Biochemist: What is the starting design, and how does it sit?

The target is a DUF1844 domain-containing protein from a Myxococcales bacterium: MTAPEPSLSDLAEFIAALALAAMGRSPIPGEELPVDRDRAQWLIGLIGKLEASLGPQVDATERQQIVQVLSQLRGLYAKL

The binder is a nanobody, numbered sequentially along its chain: QVQLQESGGGVVGPGGSLRLACAFSGRTNIAWTIAWFRQTPGEERDFVAAIRLYNGKTSYGDFVEGRFTITRDNAKNTVNLQMNFLKPEDTADYYCAAIAPLALEEEYRYWGQGTQVTVSS

Structure prediction before any mutation:
């Protein structure tokens, strides 16, 4: 396969981008985004439910990537 | 890991146009942002333009003043910078960067090697 199929960790990273935007974070210098704490919390919770639903069919590397995404987002959220 | 290669730089007269391309290979994510920066020797990098991959939203540095357009070509796996009405002040090395959402500031950015743009009278 020359083009990989999207993975569950890719999905988690995409949801993370939405959560980061809801926490006011932008990769664009000088860009200010409005903070929506409730939306950020809901999106982080969605990743948490994804992680909790992972079964033995998900390989350890992909599981660890999702766990790391969740950990980083929770750390950032706590500092709001 | 992603690798970036800029192309399309060169020498033009004032008012001229150039089209830069940033070709990227390796694993990317639709959640990433691709951006152009520029730098003159001895100065900090200036933000030129960015495009968010998942929704195509663009942003530009104030000095661009509507003269540049950033676009994505999914078929070629490139992000392009069309530069019109070039001024001598636009002379710089132009770099593309790939920015993952969770990577910290400068450390997480993947950078190309740059392409020189020279605008001479």
């Amino acid at each position: 396969m020359t083009a990989p199929e999207p993975s569950l960790s890719d999905l988690a990273e995409f949801i993370a981008a939405l959560a980061l935007a809801a926490m006011g974070r932008s990769p664009i210098p000088g860009e200010e985004l409005p903070v929506d704490r409730d939306r950020a919390q809901w999106l982080i919770g969605l990743i948490g439910k994804l992680e909790a639903s992972l079964g033995p069919q998900v390989d350890a590397t992909e599981r660890q990537q999702i766990v790391q995404v969740l950990s980083q987002l929770r750390g950032l959220y706590a500092k709001l | 890991q992603v690798q970036l290669q800029e192309s399309g730089g060169g020498v033009v007269g004032p008012g001229g146009s150039l089209r830069l391309a940033c070709a990227f290979s390796g694993r990317t994510n639709i959640a990433w942002t691709i951006a152009w920066f520029r730098q003159t020797p001895g100065e900090e990098r200036d933000f030129v333009a960015a495009i968010r991959l998942y929704n195509g939203k663009t942003s530009y540095g104030d000095f661009v003043e509507g003269r540049f357009t950033i676009t994505r070509d999914n078929a070629k796996n490139t992000v392009n910078l069309q530069m019109n009405f070039l001024k001598p002040e636009d002379t710089a090395d132009y770099y593309c960067a790939a920015i993952a959402p969770l990577a910290l500031e400068e450390e997480y950015r993947y950078w190309g090697q740059g392409t020189q743009v020279t605008v001479s009278s």

Structural biologist: It spans a helical surface and a neighboring loop. CDR1 meets the target's helical Asp10, Glu13 and Phe14, while CDR3 reaches Ala17, Leu20 and Val69. The target's loop residues Pro27, Ile28 and Pro29 rest against the CDRs and the framework's Phe37 and Phe47. All structures and binding outcomes here are computed, not measured.

Biochemist: The binder's Ala31 lies against the target's Glu13 and Phe14. Is binding impaired by Ala31Gly?

Structural biologist: Yes, it's predicted to be impaired, and no reliable pose emerges. Losing the methyl group may cost packing and loosen CDR1 in this sequence context.

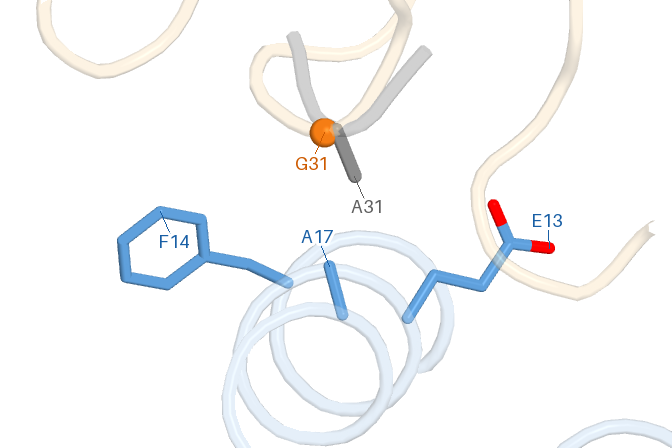
Ala31Gly near the target's Glu13, Phe14 and Ala17, with the old side chain gray, the new one orange and target residues blue. Each close-up shows one of several predicted models, with close polar atoms joined by dashes; the description keeps to bonds found in a majority of the models.

Biochemist: Suppose we introduce Thr33Ser, where threonine contacts the target's Pro27. What happens to binding?

Structural biologist: Predicted binding decreases, and the placement becomes uncertain. Serine keeps the hydroxyl but lacks a methyl that may help cradle the proline here. The starting sequence remains the working design.

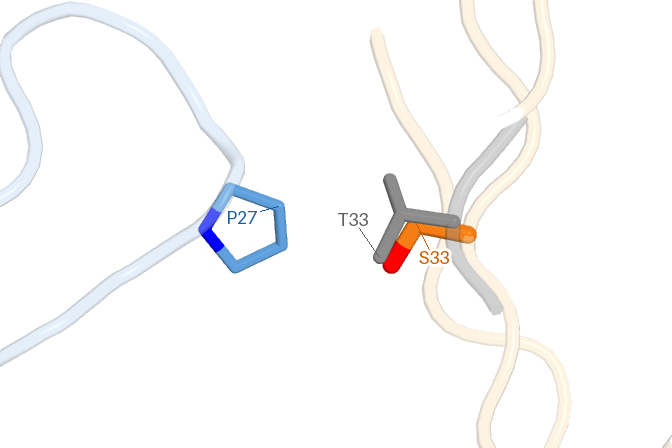
Thr33Ser beside the target's Pro27.

Biochemist: Tyr54 touches the target's Phe14, Pro101 touches its Glu13 and Ala17, and Tyr108 has no stable contact. True or false: Tyr54Arg, Pro101Arg and Tyr108Gln together would cost binding.

Structural biologist: True, a large loss is predicted, with no dependable pose. Long, charged arginines may suit these packing sites poorly, though the three changes can't be separated.

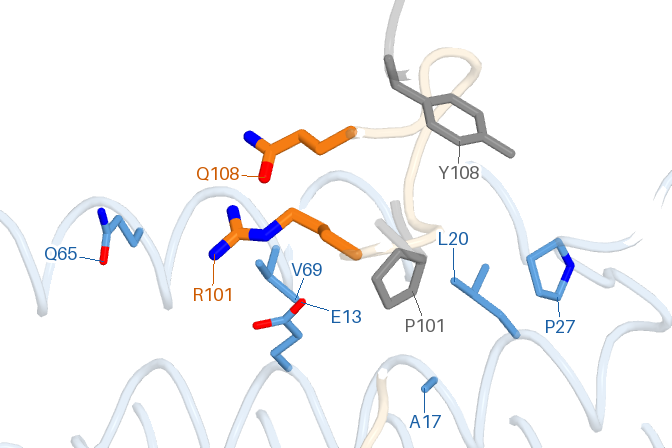
Pro101Arg and Tyr108Gln with the target's Glu13, Ala17, Leu20 and Pro27.

Biochemist: Do Ser59Thr, Pro101Leu and Arg109Tyr improve complementarity? Ser59 meets the target's Ile28, Pro101 its Glu13 and Ala17, and Arg109 grazes its Pro27.

Structural biologist: No, modelled binding worsens sharply, and the complex is unresolved. Replacing Pro101 is common to this step and the previous one, which makes it a suspect without proving anything.

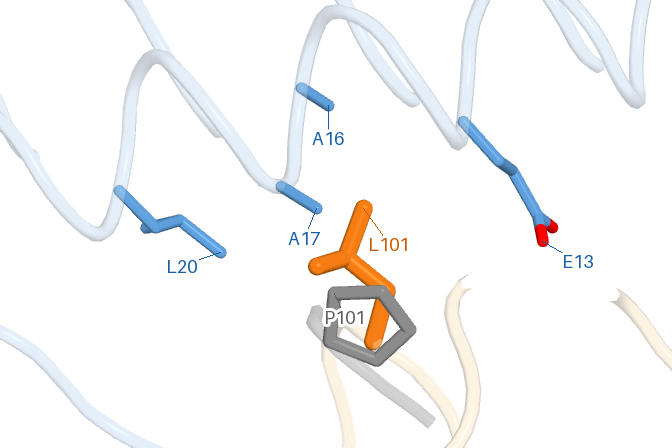
Pro101Leu near the target's Glu13, Ala16, Ala17 and Leu20.

Biochemist: What's your best estimate for Pro101His alone, at that same spot by the target's Glu13 and Ala17?

Structural biologist: It weakens binding, by this estimate. His101 makes a backbone hydrogen bond with the target's Glu13 and contacts its Ala17 and Pro27. The binder picks up contacts elsewhere, but its Leu102 leaves the target's Leu20. Compact, rigid proline probably positions CDR3 better than the larger replacements, so we keep it.

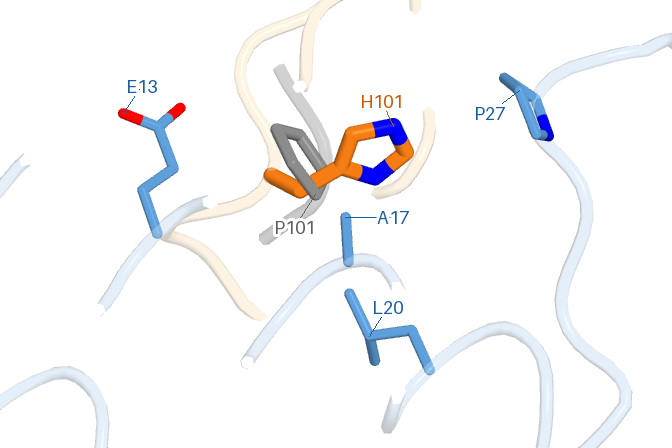
Pro101His among the target's Glu13, Ala17, Leu20 and Pro27.

Biochemist: Next door, Ala100 only brushes the target's Glu13. Is binding impaired by Ala100Pro?

Structural biologist: Not at all; the prediction is enhanced binding. Pro100 touches that glutamate just as lightly, so contacts don't explain it. Consecutive prolines may hold CDR3 in a useful shape. This becomes the working design.

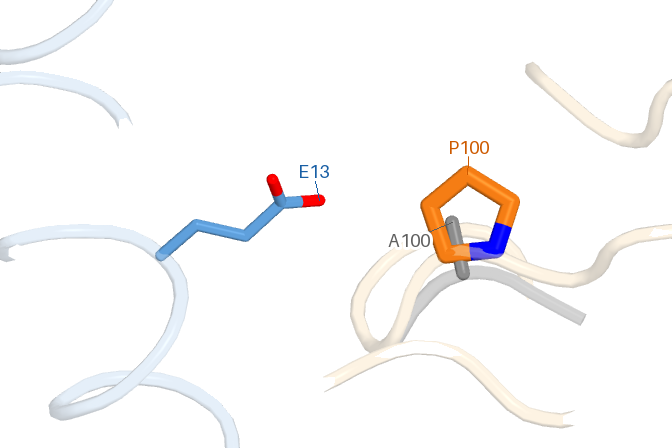
Ala100Pro near the target's Glu13.

Biochemist: Now Ile30 and Ala31 both lie on the target's Phe14, and Thr33 on its Pro27. What happens with Ile30Pro, Ala31Gly and Thr33Ser together?

Structural biologist: Computed binding increases, and all three are carried forward. Pro30 stays on the target's Phe14, Gly31 skims its Phe14 and Ala17, and Ser33 meets its Ile28. The binder's Tyr54 gains the target's Leu18, and Arg109 hydrogen-bonds to the target's Pro27 backbone, while Ser59 loses its contact and Pro101 leaves the target's Glu13.

Two of these changes scored as losses alone, so context matters. Proline followed by glycine may allow a CDR1 turn that reseats the binder.

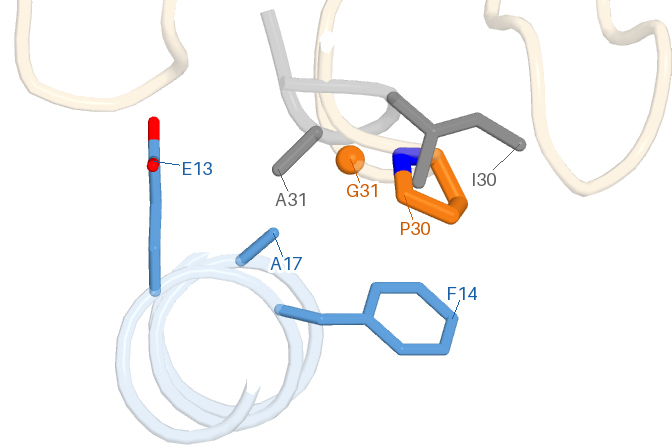
Ile30Pro and Ala31Gly by the target's Glu13, Phe14 and Ala17.

Biochemist: True or false: Pro30Ile and Gly31Ala, restoring the original pair by the target's Phe14 while keeping Ser33, would cost binding.

Structural biologist: True, binding is predicted to drop. Ala31 packs against the target's Phe14, but Ile30 hardly reaches it. The binder's Tyr54 loses the target's Leu18, and Pro101 returns to its Glu13. That supports a contribution from the Pro30 and Gly31 pair, which stays.

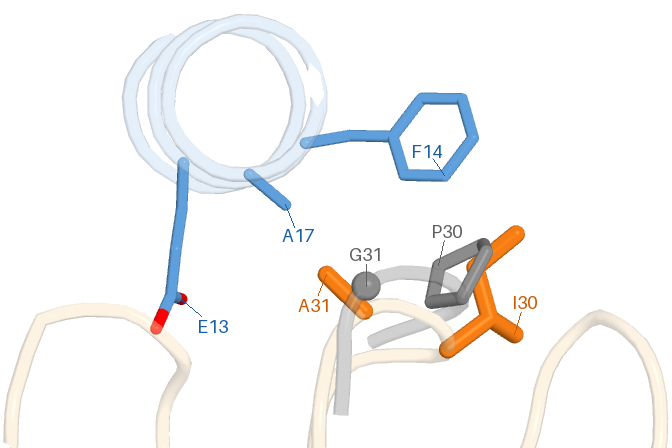
Pro30Ile and Gly31Ala by the target's Glu13, Phe14 and Ala17.

Biochemist: Leu102 rests on the target's Leu20. Does Leu102Phe improve complementarity?

Structural biologist: No, predicted binding is about unchanged. The ring keeps that contact and reaches the target's Gln72 and Leu73, but the binder's Trp32 stops packing against the target's Glu13. Gain and loss may cancel, and leucine stays.

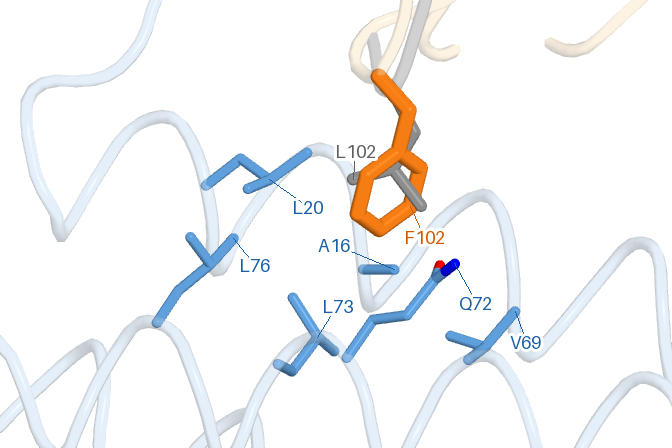
Leu102Phe facing the target's Leu20, Val69, Gln72 and Leu73.

Biochemist: Arg27 forms a salt bridge with the target's Asp10. Asn29 hydrogen-bonds to that residue's backbone and to the target's Glu13, and Tyr54 covers its Phe14 and Leu18. What's your estimate for Arg27Tyr, Asn29Leu and Tyr54Phe?

Structural biologist: They weaken binding greatly, by this estimate, leaving no trustworthy pose. Removing a positive charge and an amide probably leaves the target's acidic patch poorly partnered, though the lost tyrosine hydroxyl could matter too.

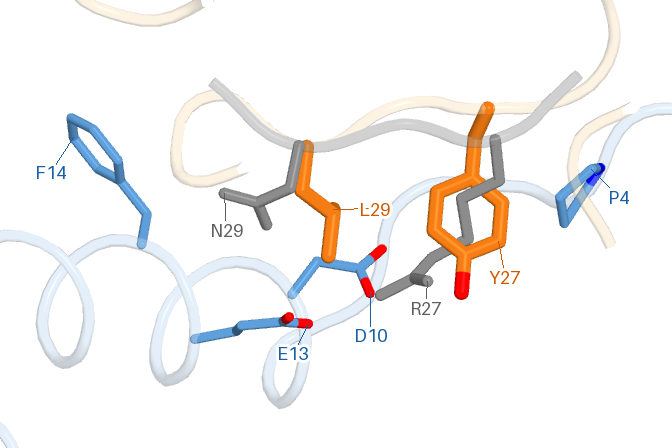
Arg27Tyr and Asn29Leu near the target's Asp10, Glu13 and Phe14.

Biochemist: Is binding impaired by Tyr54Val, Leu102Tyr and Ala103Val? The old residues touch the target's Phe14 and Leu18, its Leu20, and, faintly, its Pro27, respectively.

Structural biologist: Yes, severely in the prediction, and the binder finds no convincing position. Valine may be too short to replace Tyr54. Since position 102 tolerates phenylalanine, a ring alone is unlikely to be the problem there, but the added hydroxyl or Val103 might be.

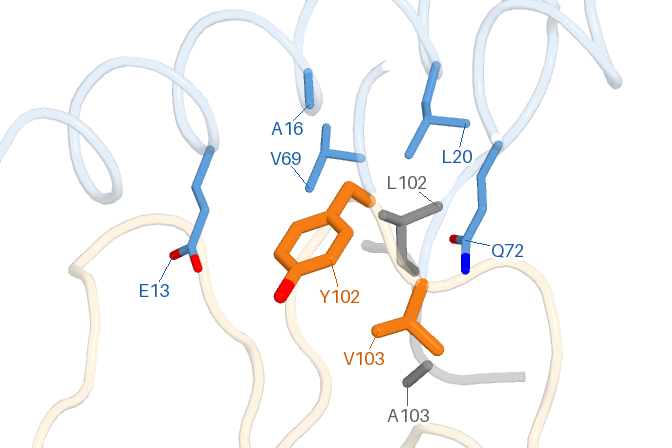
Leu102Tyr and Ala103Val near the target's Ala16, Leu20, Val69 and Gln72.

Biochemist: Suppose we introduce Tyr54Asn, Pro100Asp and Arg109Lys. Tyr54 sits on the target's Phe14 and Leu18, Pro100 skims its Glu13 and Pro27, and Arg109 bonds to its Pro27 backbone. What happens?

Structural biologist: Predicted binding falls steeply, with no settled pose. Asparagine gives up aromatic packing, while aspartate removes proline's restraint and brings negative charge near the target's Glu13. Any of the three could contribute.

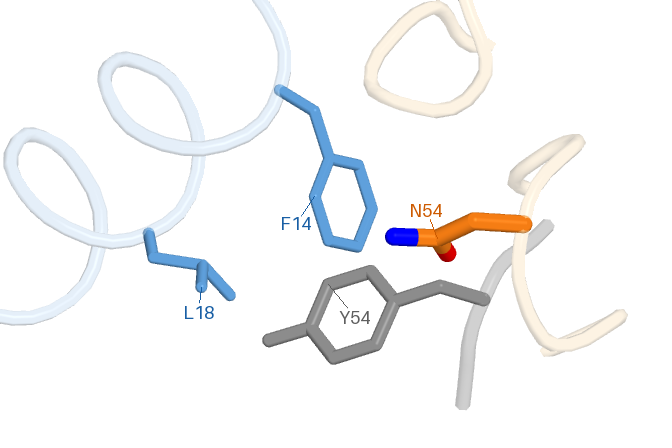
Tyr54Asn beside the target's Phe14 and Leu18.

Biochemist: Tyr108 makes no lasting contact with the target. True or false: Tyr108Asn would cost binding.

Structural biologist: False; it's predicted to gain binding, and it joins the working design. Asn108 has no steady contact either, so the interface offers no explanation. An effect on CDR3's own shape is possible.

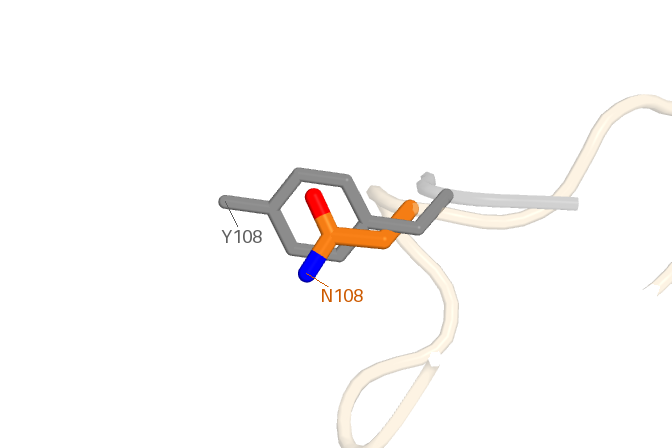
Tyr108Asn, with no target residue close enough to be drawn.

Biochemist: Does Pro30Met improve complementarity where the proline meets the target's Phe14?

Structural biologist: No, modelled binding is far worse. Methionine still contacts that ring, and the binder's Pro101 regains the target's Glu13, as it does when Ile30 and Ala31 return. I infer that proline's backbone shape matters more here than simply being hydrophobic. Pro30 stays.

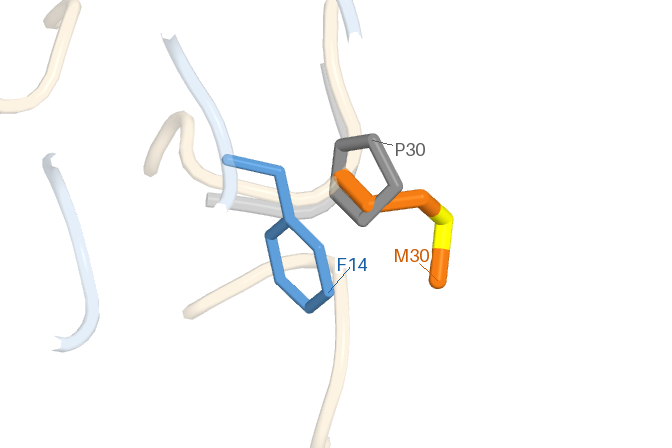
Pro30Met against the target's Phe14.

Biochemist: Ala50 contacts the target's Ile28, and Ile99 its Pro27. What's your estimate for Ala50Glu with Ile99Tyr?

Structural biologist: Much weaker binding, by this estimate, and no credible pose. A charge against isoleucine and a bulky ring against proline could each disrupt the snug, nonpolar seat for the target's loop.

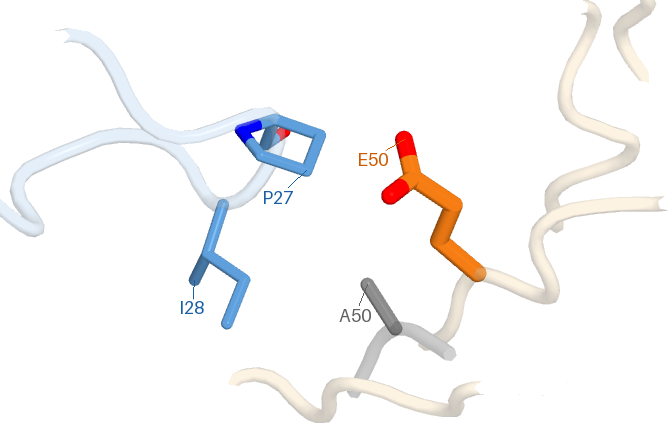
Ala50Glu near the target's Pro27 and Ile28.

Biochemist: Glu106 has no persistent contact, while Arg109 hydrogen-bonds to the target's Pro27 backbone. Is binding impaired by Glu106Pro with Arg109Gly?

Structural biologist: Not at all; it's predicted to improve, and both are kept. Pro106 settles against the target's Pro27 and Pro29, and the binder's Leu102 gains the target's Ala16. Gly109 makes no stable contact. Packing between proline rings may outweigh the lost hydrogen bond, though neither change is tested alone.

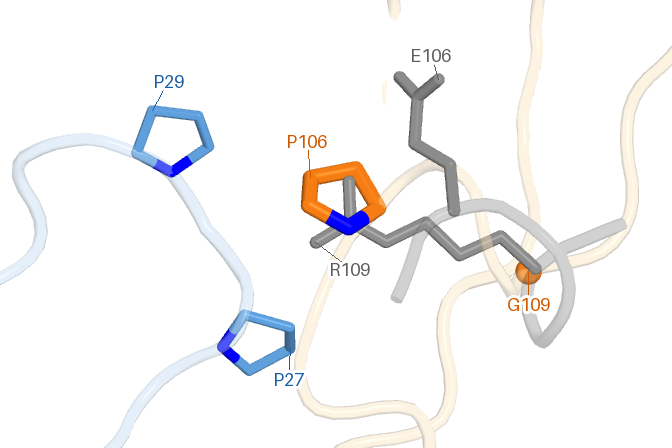
Glu106Pro and Arg109Gly by the target's Pro27 and Pro29, with the old binder laid onto the new pose.

Biochemist: What happens with Gly31Arg and Ala50Asp? Gly31 lightly touches the target's Phe14 and Ala17, and Ala50 sits on its Ile28.

Structural biologist: Computed binding decreases heavily, and no pose is reliable. Arginine may crowd the target's helix, and aspartate again puts an acid against a hydrocarbon side chain. Neither is adopted.

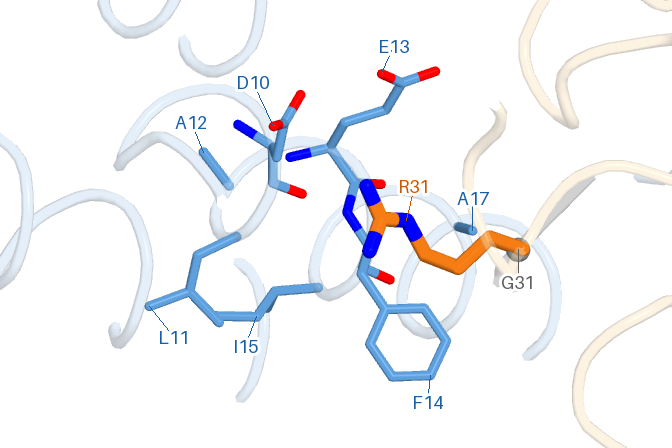
Gly31Arg near the target's Glu13, Phe14 and Ala17, with the variant laid onto the earlier design's pose.

Biochemist: Which design comes out best overall?

Structural biologist: The one carrying Ile30Pro, Ala31Gly, Thr33Ser, Ala100Pro, Glu106Pro, Tyr108Asn and Arg109Gly. Its interface is confidently modelled, and it's predicted to bind far better than the start.

Its sequence is: QVQLQESGGGVVGPGGSLRLACAFSGRTNPGWSIAWFRQTPGEERDFVAAIRLYNGKTSYGDFVEGRFTITRDNAKNTVNLQMNFLKPEDTADYYCAAIPPLALEPENGYWGQGTQVTVSS

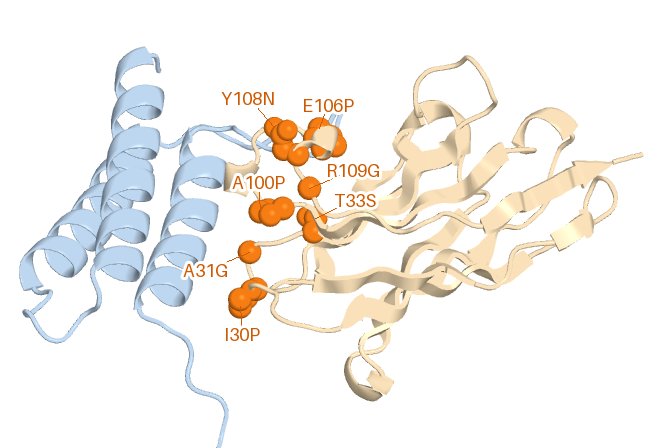
The whole final complex, with the target pale blue, the binder pale orange and side chains that differ from the start as orange spheres.

Biochemist: So what does this target want from a binder?

Structural biologist: The predictions favor nonpolar packing on both the helices and the loop, edged with polar partners. The binder's Pro30 and aromatic Tyr54 cover the target's Phe14, with Tyr54 also reaching Leu18. Compact Pro101 meets the target's Ala17, and hydrophobic Leu102 its Ala16, Leu20 and Val69. The target's Pro27, Ile28 and Pro29 are cupped by the binder's small Ser33 and Ala50, aromatic Phe37 and Phe47, and nonpolar Ile99 and Pro106.

At the edges, the binder's Asn29 hydrogen-bonds to the target's Asp10 backbone and Trp32 to its Glu13, while Arg52 and Lys57 form salt bridges with its Glu31. Loop shape seems to count too, favoring Pro30 together with Gly31, and Pro100 before Pro101.

The predictions argue against larger residues at binder position 101 and against replacing Pro30. More tentatively, because these changes only come in groups, avoid acids at 50, replacing Tyr54, and stripping the polar groups from 27 and 29. Extra contacts alone don't make a better predicted binder.